# Reshaping a nanobody interface on a Kineosporia NTF2 family protein

The surface this nanobody covered on its target, a nuclear transport factor 2 family protein from Kineosporia, centred on a helix with charged residues at one end and mostly small side chains further along. Beside it lay a loop bearing a tyrosine and a valine, and a hydrophobic patch around a tryptophan near the C-terminus.

Target sequence: MSTALPTVIVQWLDRINHRDAQGAGECFAEDAVFHYAMPHPPVRGRDGIRGMFAGQAATYVKISWEVTAFAVDGPRVWMERVDRFFTAQGREIAIECAGVAEVHDGLITEVRDYVDLSTWEQRSKS

Starting nanobody: DVQLVESGGGLVQPGGSLRLSCAASESTYNMVNAAWYRQGPGEQRELVAVILIYDSTKYADSVKGRFTISRDNAKNMVYLLMSNLRPEDTAVYYCNRFIEGPWGQGTQVTVSS

In silico complex, binder last:
Amino acid sequence: MSTALPTVIVQWLDRINHRDAQGAGECFAEDAVFHYAMPHPPVRGRDGIRGMFAGQAATYVKISWEVTAFAVDGPRVWMERVDRFFTAQGREIAIECAGVAEVHDGLITEVRDYVDLSTWEQRSKS
Amino acid sequence: DVQLVESGGGLVQPGGSLRLSCAASESTYNMVNAAWYRQGPGEQRELVAVILIYDSTKYADSVKGRFTISRDNAKNMVYLLMSNLRPEDTAVYYCNRFIEGPWGQGTQVTVSS
């Protein structure tokens, strides 16, 4: 039983927090699937997932995703996060998220995130 | 090689409307983050509109309130609805996966009185 986040999850979040989209994408399997807001259609494939992170990195001057709770059950990593995004004007947009990541052979193969999109919409307004 | 195909351009009078479309030659080329750019005569290519996940959108100041970017993820299509067109909107319009190539041939929009 692991009481720590898998190395690849720590690496992924670190690269997100450094706005390193290429490095974040490399944490994913080539055919990985990323559900950024269940049940919306997912982003499929490493290249698409890297592109999703690249768009965020280009939009926000700082990104700070924080894991607030987690549990590891075999290949599944259950997390609660607060994902913080900072605009060029210095405003913080924070959104609470819960999700699960599947890890196989040291790579992330799937992420399923659950987020309140109405709250995101309200908070992302300036 | 993935190719982006822009369409929907044409000649329009000031105040008119056009809807541009963008398709990738391969359905697996994910367009979840997408942008429209334009390049006028003798000008550098400029960003016009961006759409990101969660339907977050951003627009150049010159087009705010007149242009709307949208996408249909099921069809892997991106659109630009242009309203209240002005002569200064005359340009070749390009789409891509926001900050990333490849570039297509673009679609010409000409707003002429």

Every structure and outcome here reflects a computed view of the interface, not a lab measurement. Each step was compared with the baseline, meaning the best design up to that point. Numbering is sequential along each chain and follows no antibody scheme.

## Step 1: Y54R

Tyr54, in the binder's CDR2, hydrogen-bonded to the backbone of target Tyr36 and nestled among that residue, Ala37, Val115, Leu117 and Trp120. In the Y54R variant, predicted recognition of the target was far poorer. No reliable pose emerged, probably because this largely hydrophobic pocket could not compensate for burying a charge.

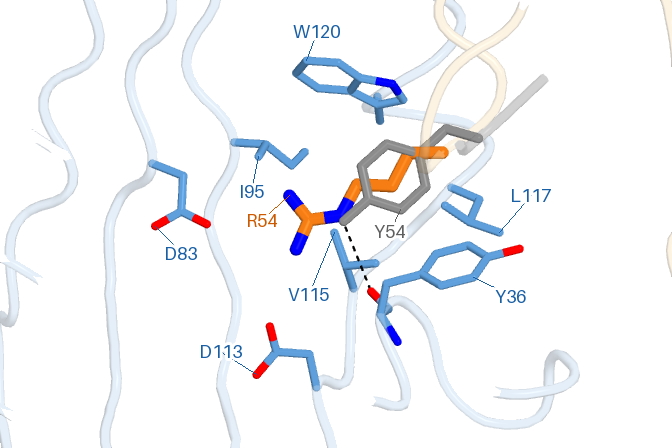
Y54R beside target Tyr36, Val115, Leu117 and Trp120, with the old side chain gray, the new one orange and target residues blue. These views use one predicted model apiece and draw its polar contacts as dashes; the discussion ignores those that don't recur across predictions.

## Step 2: V32I+S56K

Binder Val32 rested against target Tyr36 and Val43, while binder Ser56 hydrogen-bonded to target Trp120. Carrying both swaps, the binder was severely impaired in modelled binding. Its placement became uncertain. Crowding at position 32 or a poorly accommodated lysine could have been responsible.

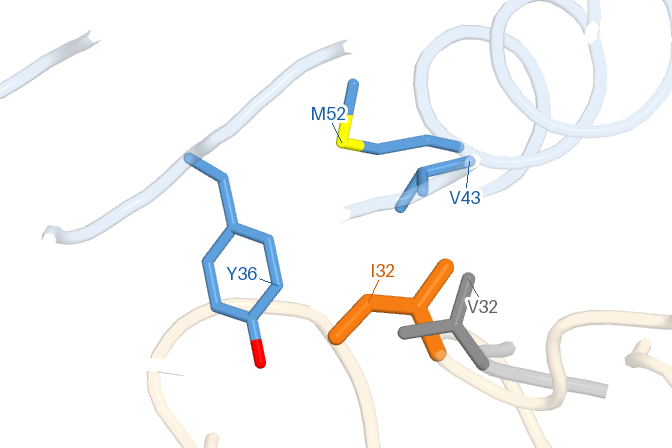
V32I with target Tyr36, Val43 and Met52.

## Step 3: I53F+I99G

Binder Ile53 touched target Tyr36 and Met52, and Ile99 in CDR3 covered target Ala54 and Ala58. Computed binding for the pair was essentially unaltered, so the baseline stayed. Phe53 kept both partners and reached target Gln56, whereas Gly99 only grazed Ala58. A gain at one site may have offset a loss at the other.

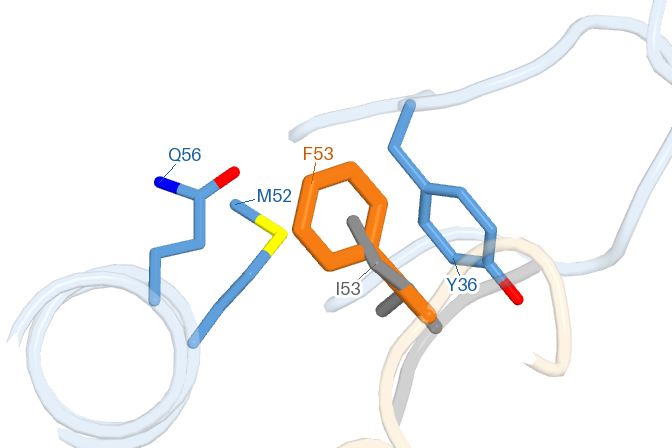
I53F with target Tyr36, Met52 and Gln56.

## Step 4: S56K

Here binder Ser56, the hydrogen-bond partner of target Trp120, was replaced alone. Due to S56K, the predicted interaction was undermined, with no dependable pose. A long, charged side chain apparently suited this spot poorly. The loss was smaller than in step 2, suggesting that V32I had added a cost there.

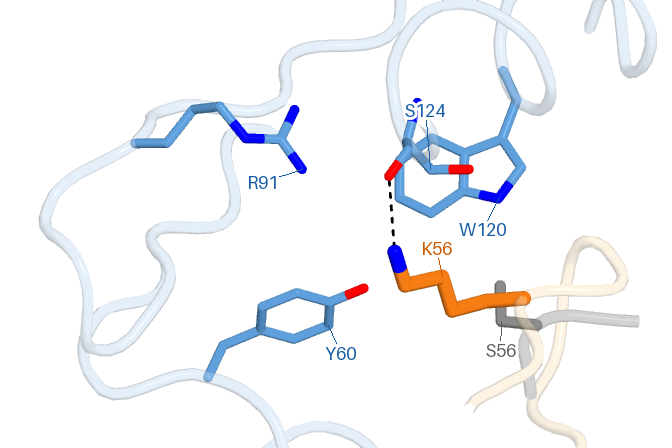
S56K with target Tyr60, Arg91, Trp120 and Ser124.

## Step 5: I99Y+E100Q

Binder Ile99 lay over target Ala54 and Ala58, and its neighbour Glu100 formed a salt bridge with target Arg50. In this variant, modelled recognition was much poorer, and the binder could not be placed with confidence. Glutamine lacks the charge for that bridge, and tyrosine may have been too bulky against the helix, but their effects were not separated.

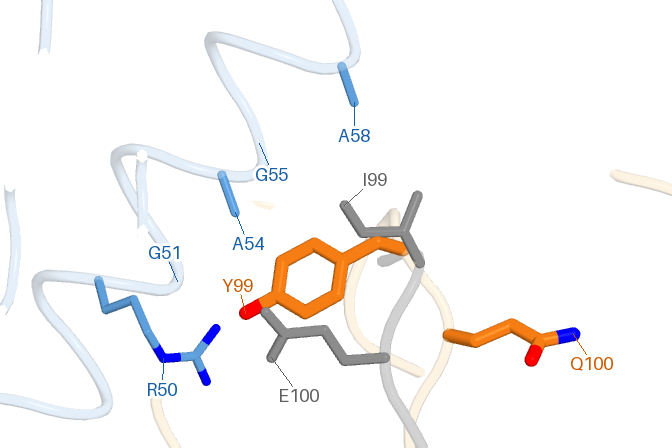
I99Y+E100Q with target Arg50, Ala54 and Ala58.

## Step 6: S56Y

Binder Ser56, hydrogen-bonded to target Trp120, gave way to an aromatic residue. Carrying S56Y, the binder was about unchanged in predicted binding, and the swap was not kept. Tyr56 leaned on target Thr59 and Ser124, while binder Leu52 lost contact with target Gly55. New packing plausibly made up for the missing hydrogen bond, so size alone seemed not to explain the lysine result.

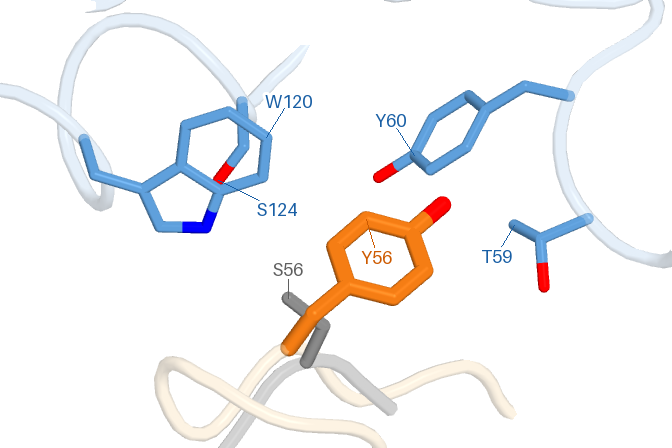
S56Y with target Thr59, Tyr60, Trp120 and Ser124.

## Step 7: I53F+I99P

The binder's Ile53 sat against target Tyr36 and Met52, and its Ile99 against target Ala54 and Ala58. Computed binding was tighter with both swaps, and this became the baseline. Phe53 again added target Gln56, and Pro99 held on to both alanines. Only position 99 differed from step 3, so proline outperformed glycine, probably by preserving the packing and stiffening CDR3.

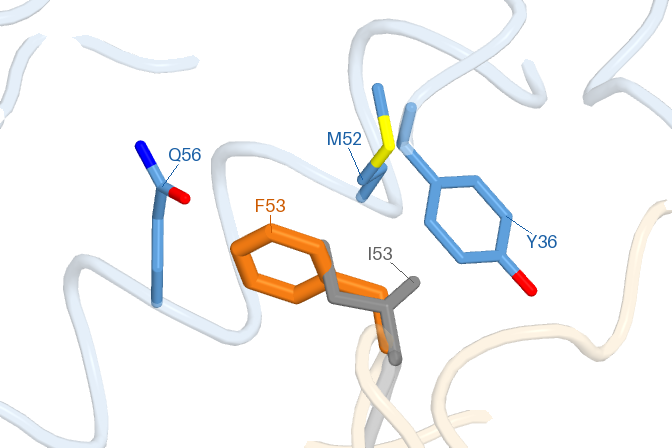
I53F next to target Tyr36, Met52 and Gln56.

## Step 8: L52R+R97E

Binder Leu52 touched target Thr59. Binder Arg97 formed a salt bridge with target Asp47, although it also lay near the like-charged target Arg50. The two swaps badly undermined the predicted interaction and left no trustworthy pose. Glutamate might have been repelled by Asp47, but this step could not assign blame to either swap.

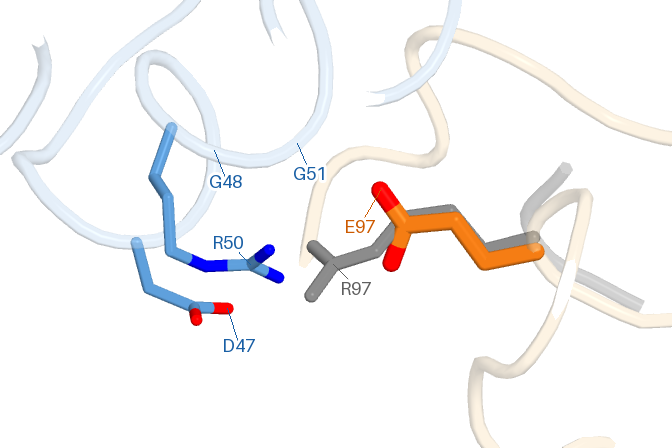
R97E with target Asp47 and Arg50, the variant laid onto the earlier design's pose.

## Step 9: N30D+F53I

Asn30 in CDR1 touched target Val43, and binder Phe53 spanned target Tyr36, Met52 and Gln56. In this variant, predicted recognition was intact but no better, so the baseline stood. Asp30 only skimmed target residues 42 to 44, and Ile53 no longer reached Gln56. Binder Val32 traded target Tyr36 for Gly48, and binder Tyr54 lost target Val115. Unless Asp30 compensated, phenylalanine had probably contributed less than proline in step 7.

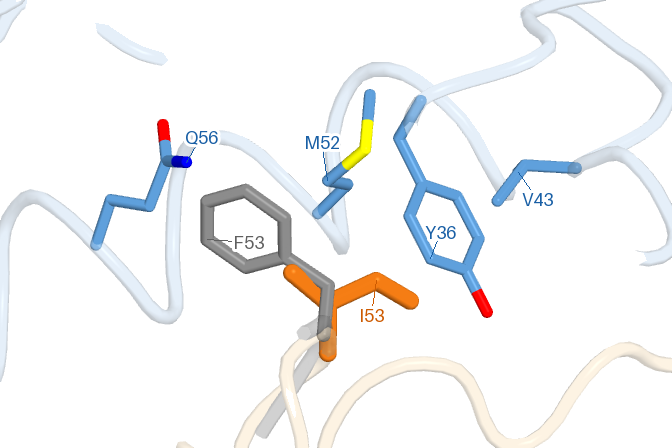
F53I with target Tyr36, Val43, Met52 and Gln56.

## Step 10: T28K+P99G

Binder Thr28 just brushed target Arg44, while binder Pro99 covered target Ala54 and Ala58. With these swaps, the binder was impaired in modelled binding relative to the baseline. Lys28 remained peripheral and Gly99 made no lasting contact, although binder Asn33 gained target Gly55 and binder Phe53 gained target Phe85. Losing proline was the likelier cause, in line with steps 3 and 7.

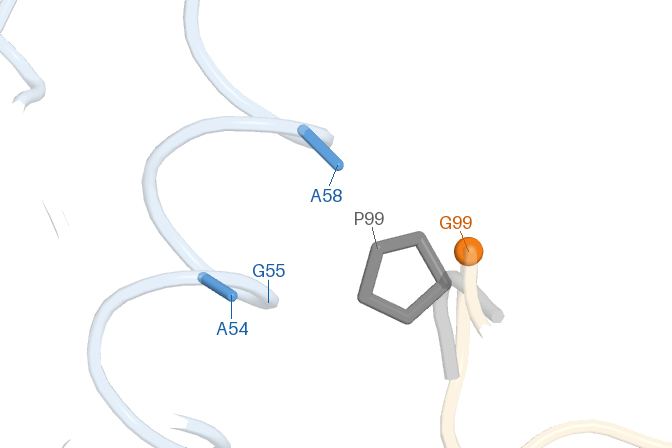
P99G with target Ala54, Gly55 and Ala58.

## Step 11: L52R

Binder Leu52, which rested on target Thr59, was now swapped by itself. The computed result was far weaker binding, without a credible pose. Arginine's length and charge presumably did not fit where leucine had met the helix. This swap was enough to account for step 8, leaving the effect of R97E unknown.

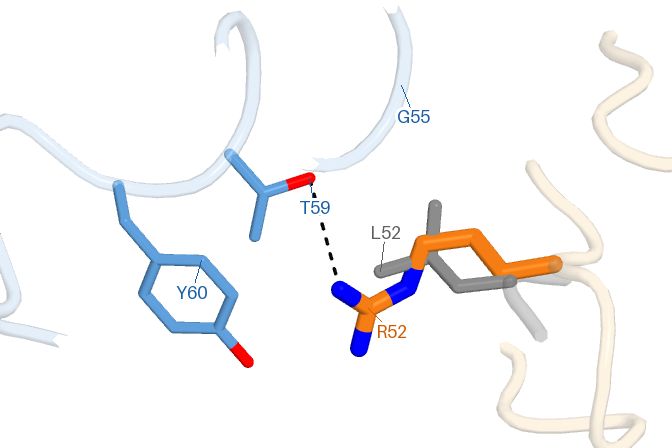
L52R with target Gly55, Thr59 and Tyr60.

## Step 12: N30M

The binder's polar Asn30 lay against the nonpolar target Val43. Due to N30M, the predicted interaction was reinforced, and the swap joined the baseline. Met30 made only light contact with target Pro42, Val43, Arg44 and Gly48, while binder Val32 lost target Tyr36 and binder Tyr54 lost target Ala37. A flexible hydrophobic side chain may have suited this loop, but the contacts did not clearly explain the gain.

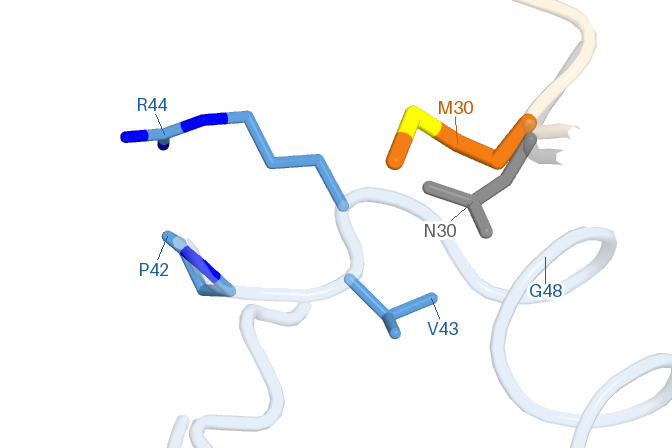
N30M with target Pro42, Val43, Arg44 and Gly48.

## Step 13: G101K

Gly101 in CDR3 had no consistent contact with the target. In the G101K variant, modelled recognition was about the same, and the baseline was retained. Lys101 found no partner either, though binder Val32 picked up target Gly51. The lysine probably faced solvent, where a charge costs little.

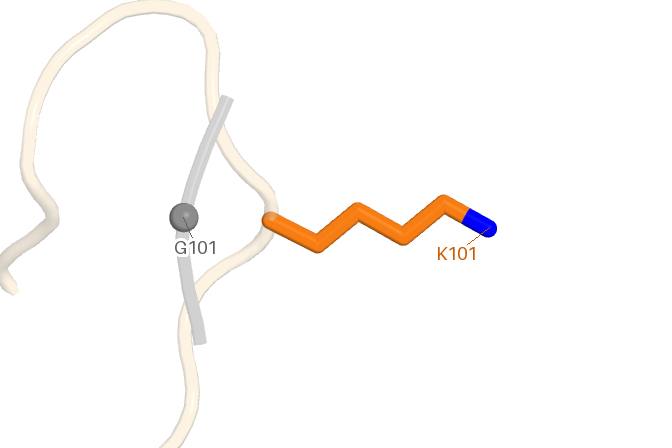
G101K, with the old binder laid onto the new pose and no target residue close enough to draw.

## Step 14: Y29R+F98W

Binder Tyr29 grazed target Asp47, and binder Phe98 lay across target Gly55 and Ala58. Carrying the pair, the binder was greatly impaired in predicted binding, and its pose was unresolved. Glycine and alanine offer a flat surface for a ring, and tryptophan may have overfilled the space, though Y29R could also have been at fault.

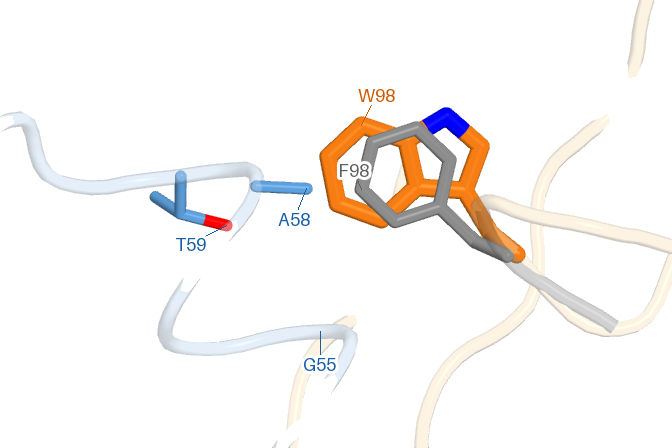
F98W with target Gly55, Ala58 and Thr59.

## Step 15: K58L+R97P

Binder Lys58 scarcely reached target Thr59, while binder Arg97 paired with target Asp47 near Arg50. Computed binding came out far weaker. Leu58 stayed marginal, Pro97 had no stable target contact, and binder framework residue Asn73 gained target Pro41. The lost salt bridge, or a backbone distorted by proline, seemed the likeliest cause, although neither swap was tested alone.

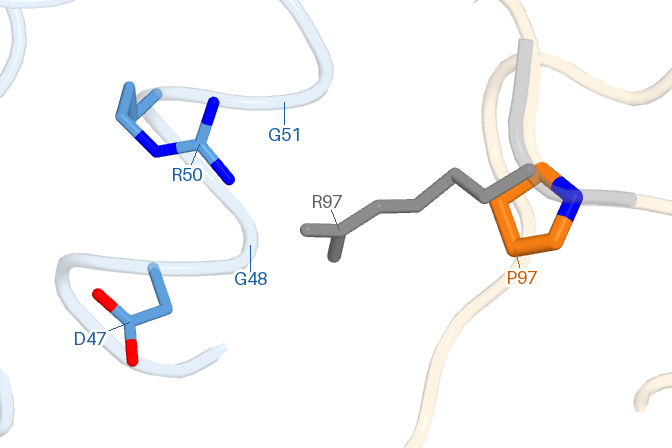
R97P with target Asp47, Gly48, Arg50 and Gly51.

## Step 16: D55G+G101K

Neither Asp55 in CDR2 nor Gly101 in CDR3 consistently touched the target. Together, the swaps reinforced the predicted interaction, and both were carried forward. The new residues also stayed off the target, but binder Ser56 gained a hydrogen bond to target Ser124, while binder Val32 lost target Met52. Since G101K alone had been neutral, D55G was the probable driver, perhaps by letting CDR2 turn more easily.

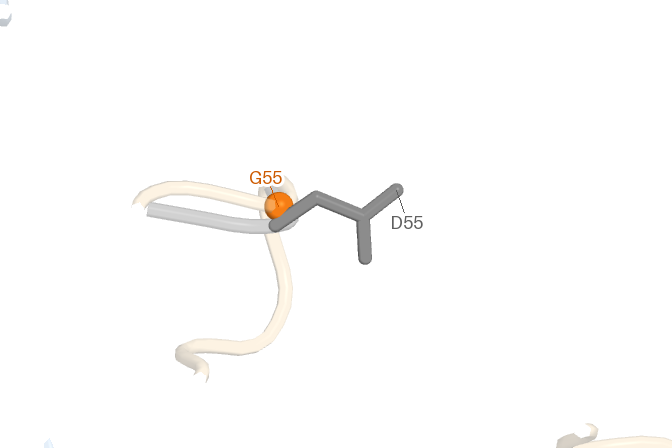
D55G, with no target residue near enough to draw.

## Step 17: V32L+N33M

Binder Val32 contacted target Tyr36 and Val43 in this baseline, and binder Asn33 hydrogen-bonded to the backbone of target Gly51 and Met52. In the double variant, predicted recognition was far poorer. Leu32 met target Tyr36 and Met52, and Met33 lay on target Gly55 without those hydrogen bonds. Binder Phe53 also lost Met52, and binder Ser56 lost its bonds to target Trp120 and Ser124. One or both larger side chains may have pushed CDR2 out of position.

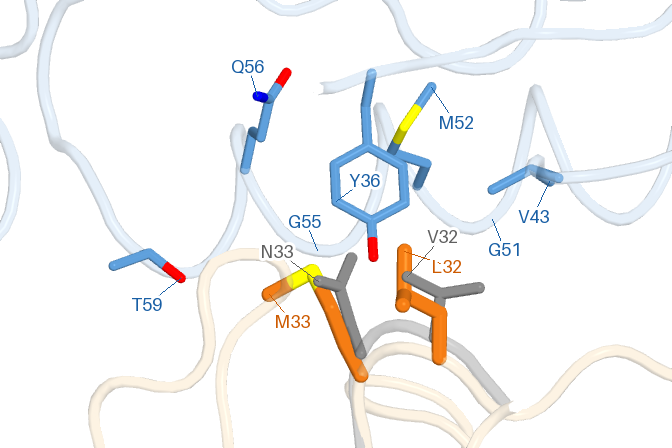
V32L+N33M with target Tyr36, Val43, Gly51, Met52 and Gly55.

## The best design and what this target wants

The best design came from step 16 and carried N30M+I53F+D55G+I99P+G101K. Its predicted binding was far better than that of the starting nanobody, and its interface was modelled with confidence.

Final nanobody: DVQLVESGGGLVQPGGSLRLSCAASESTYMMVNAAWYRQGPGEQRELVAVILFYGSTKYADSVKGRFTISRDNAKNMVYLLMSNLRPEDTAVYYCNRFPEKPWGQGTQVTVSS

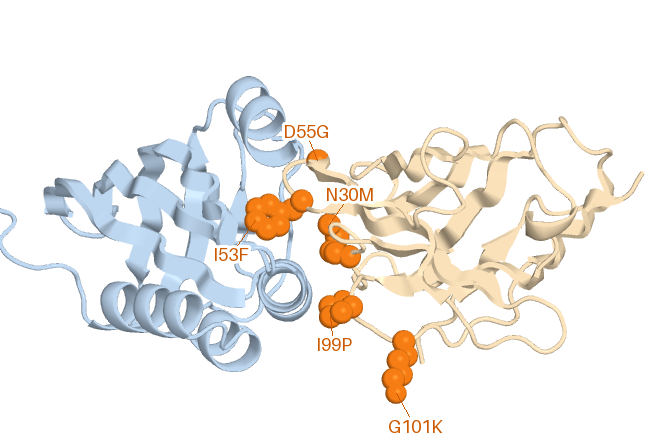
The whole final complex, with the target pale blue, the binder pale orange and side chains that differ from the start as orange spheres.

Along the target helix, the predictions favored compact packing, with binder Pro99 over Ala54 and Ala58, binder Phe98 over Gly55, and binder Leu52 against Thr59. Every improved design also kept binder Asn33, which bonded to the helix backbone, and binder Arg97 and Glu100, which paired with target Asp47 and Arg50.

Around target Tyr36, they favored aromatic or hydrophobic binder residues: Tyr54 reaching toward target Trp120, phenylalanine or isoleucine at 53, valine at 32 and methionine at 30. Binder Asn73 added a hydrogen bond to Tyr36 in the final model. Binder position 56 accepted a hydrogen-bonding serine or a packing tyrosine, and glycine at 55 appeared to help indirectly.

The predictions disfavored arginine at binder positions 52 and 54 and lysine at 56, and preferred proline to glycine at 99. With less certainty, because those swaps came in pairs, they also argued against enlarging positions 32, 33, 98 or 99, and against giving up either salt bridge.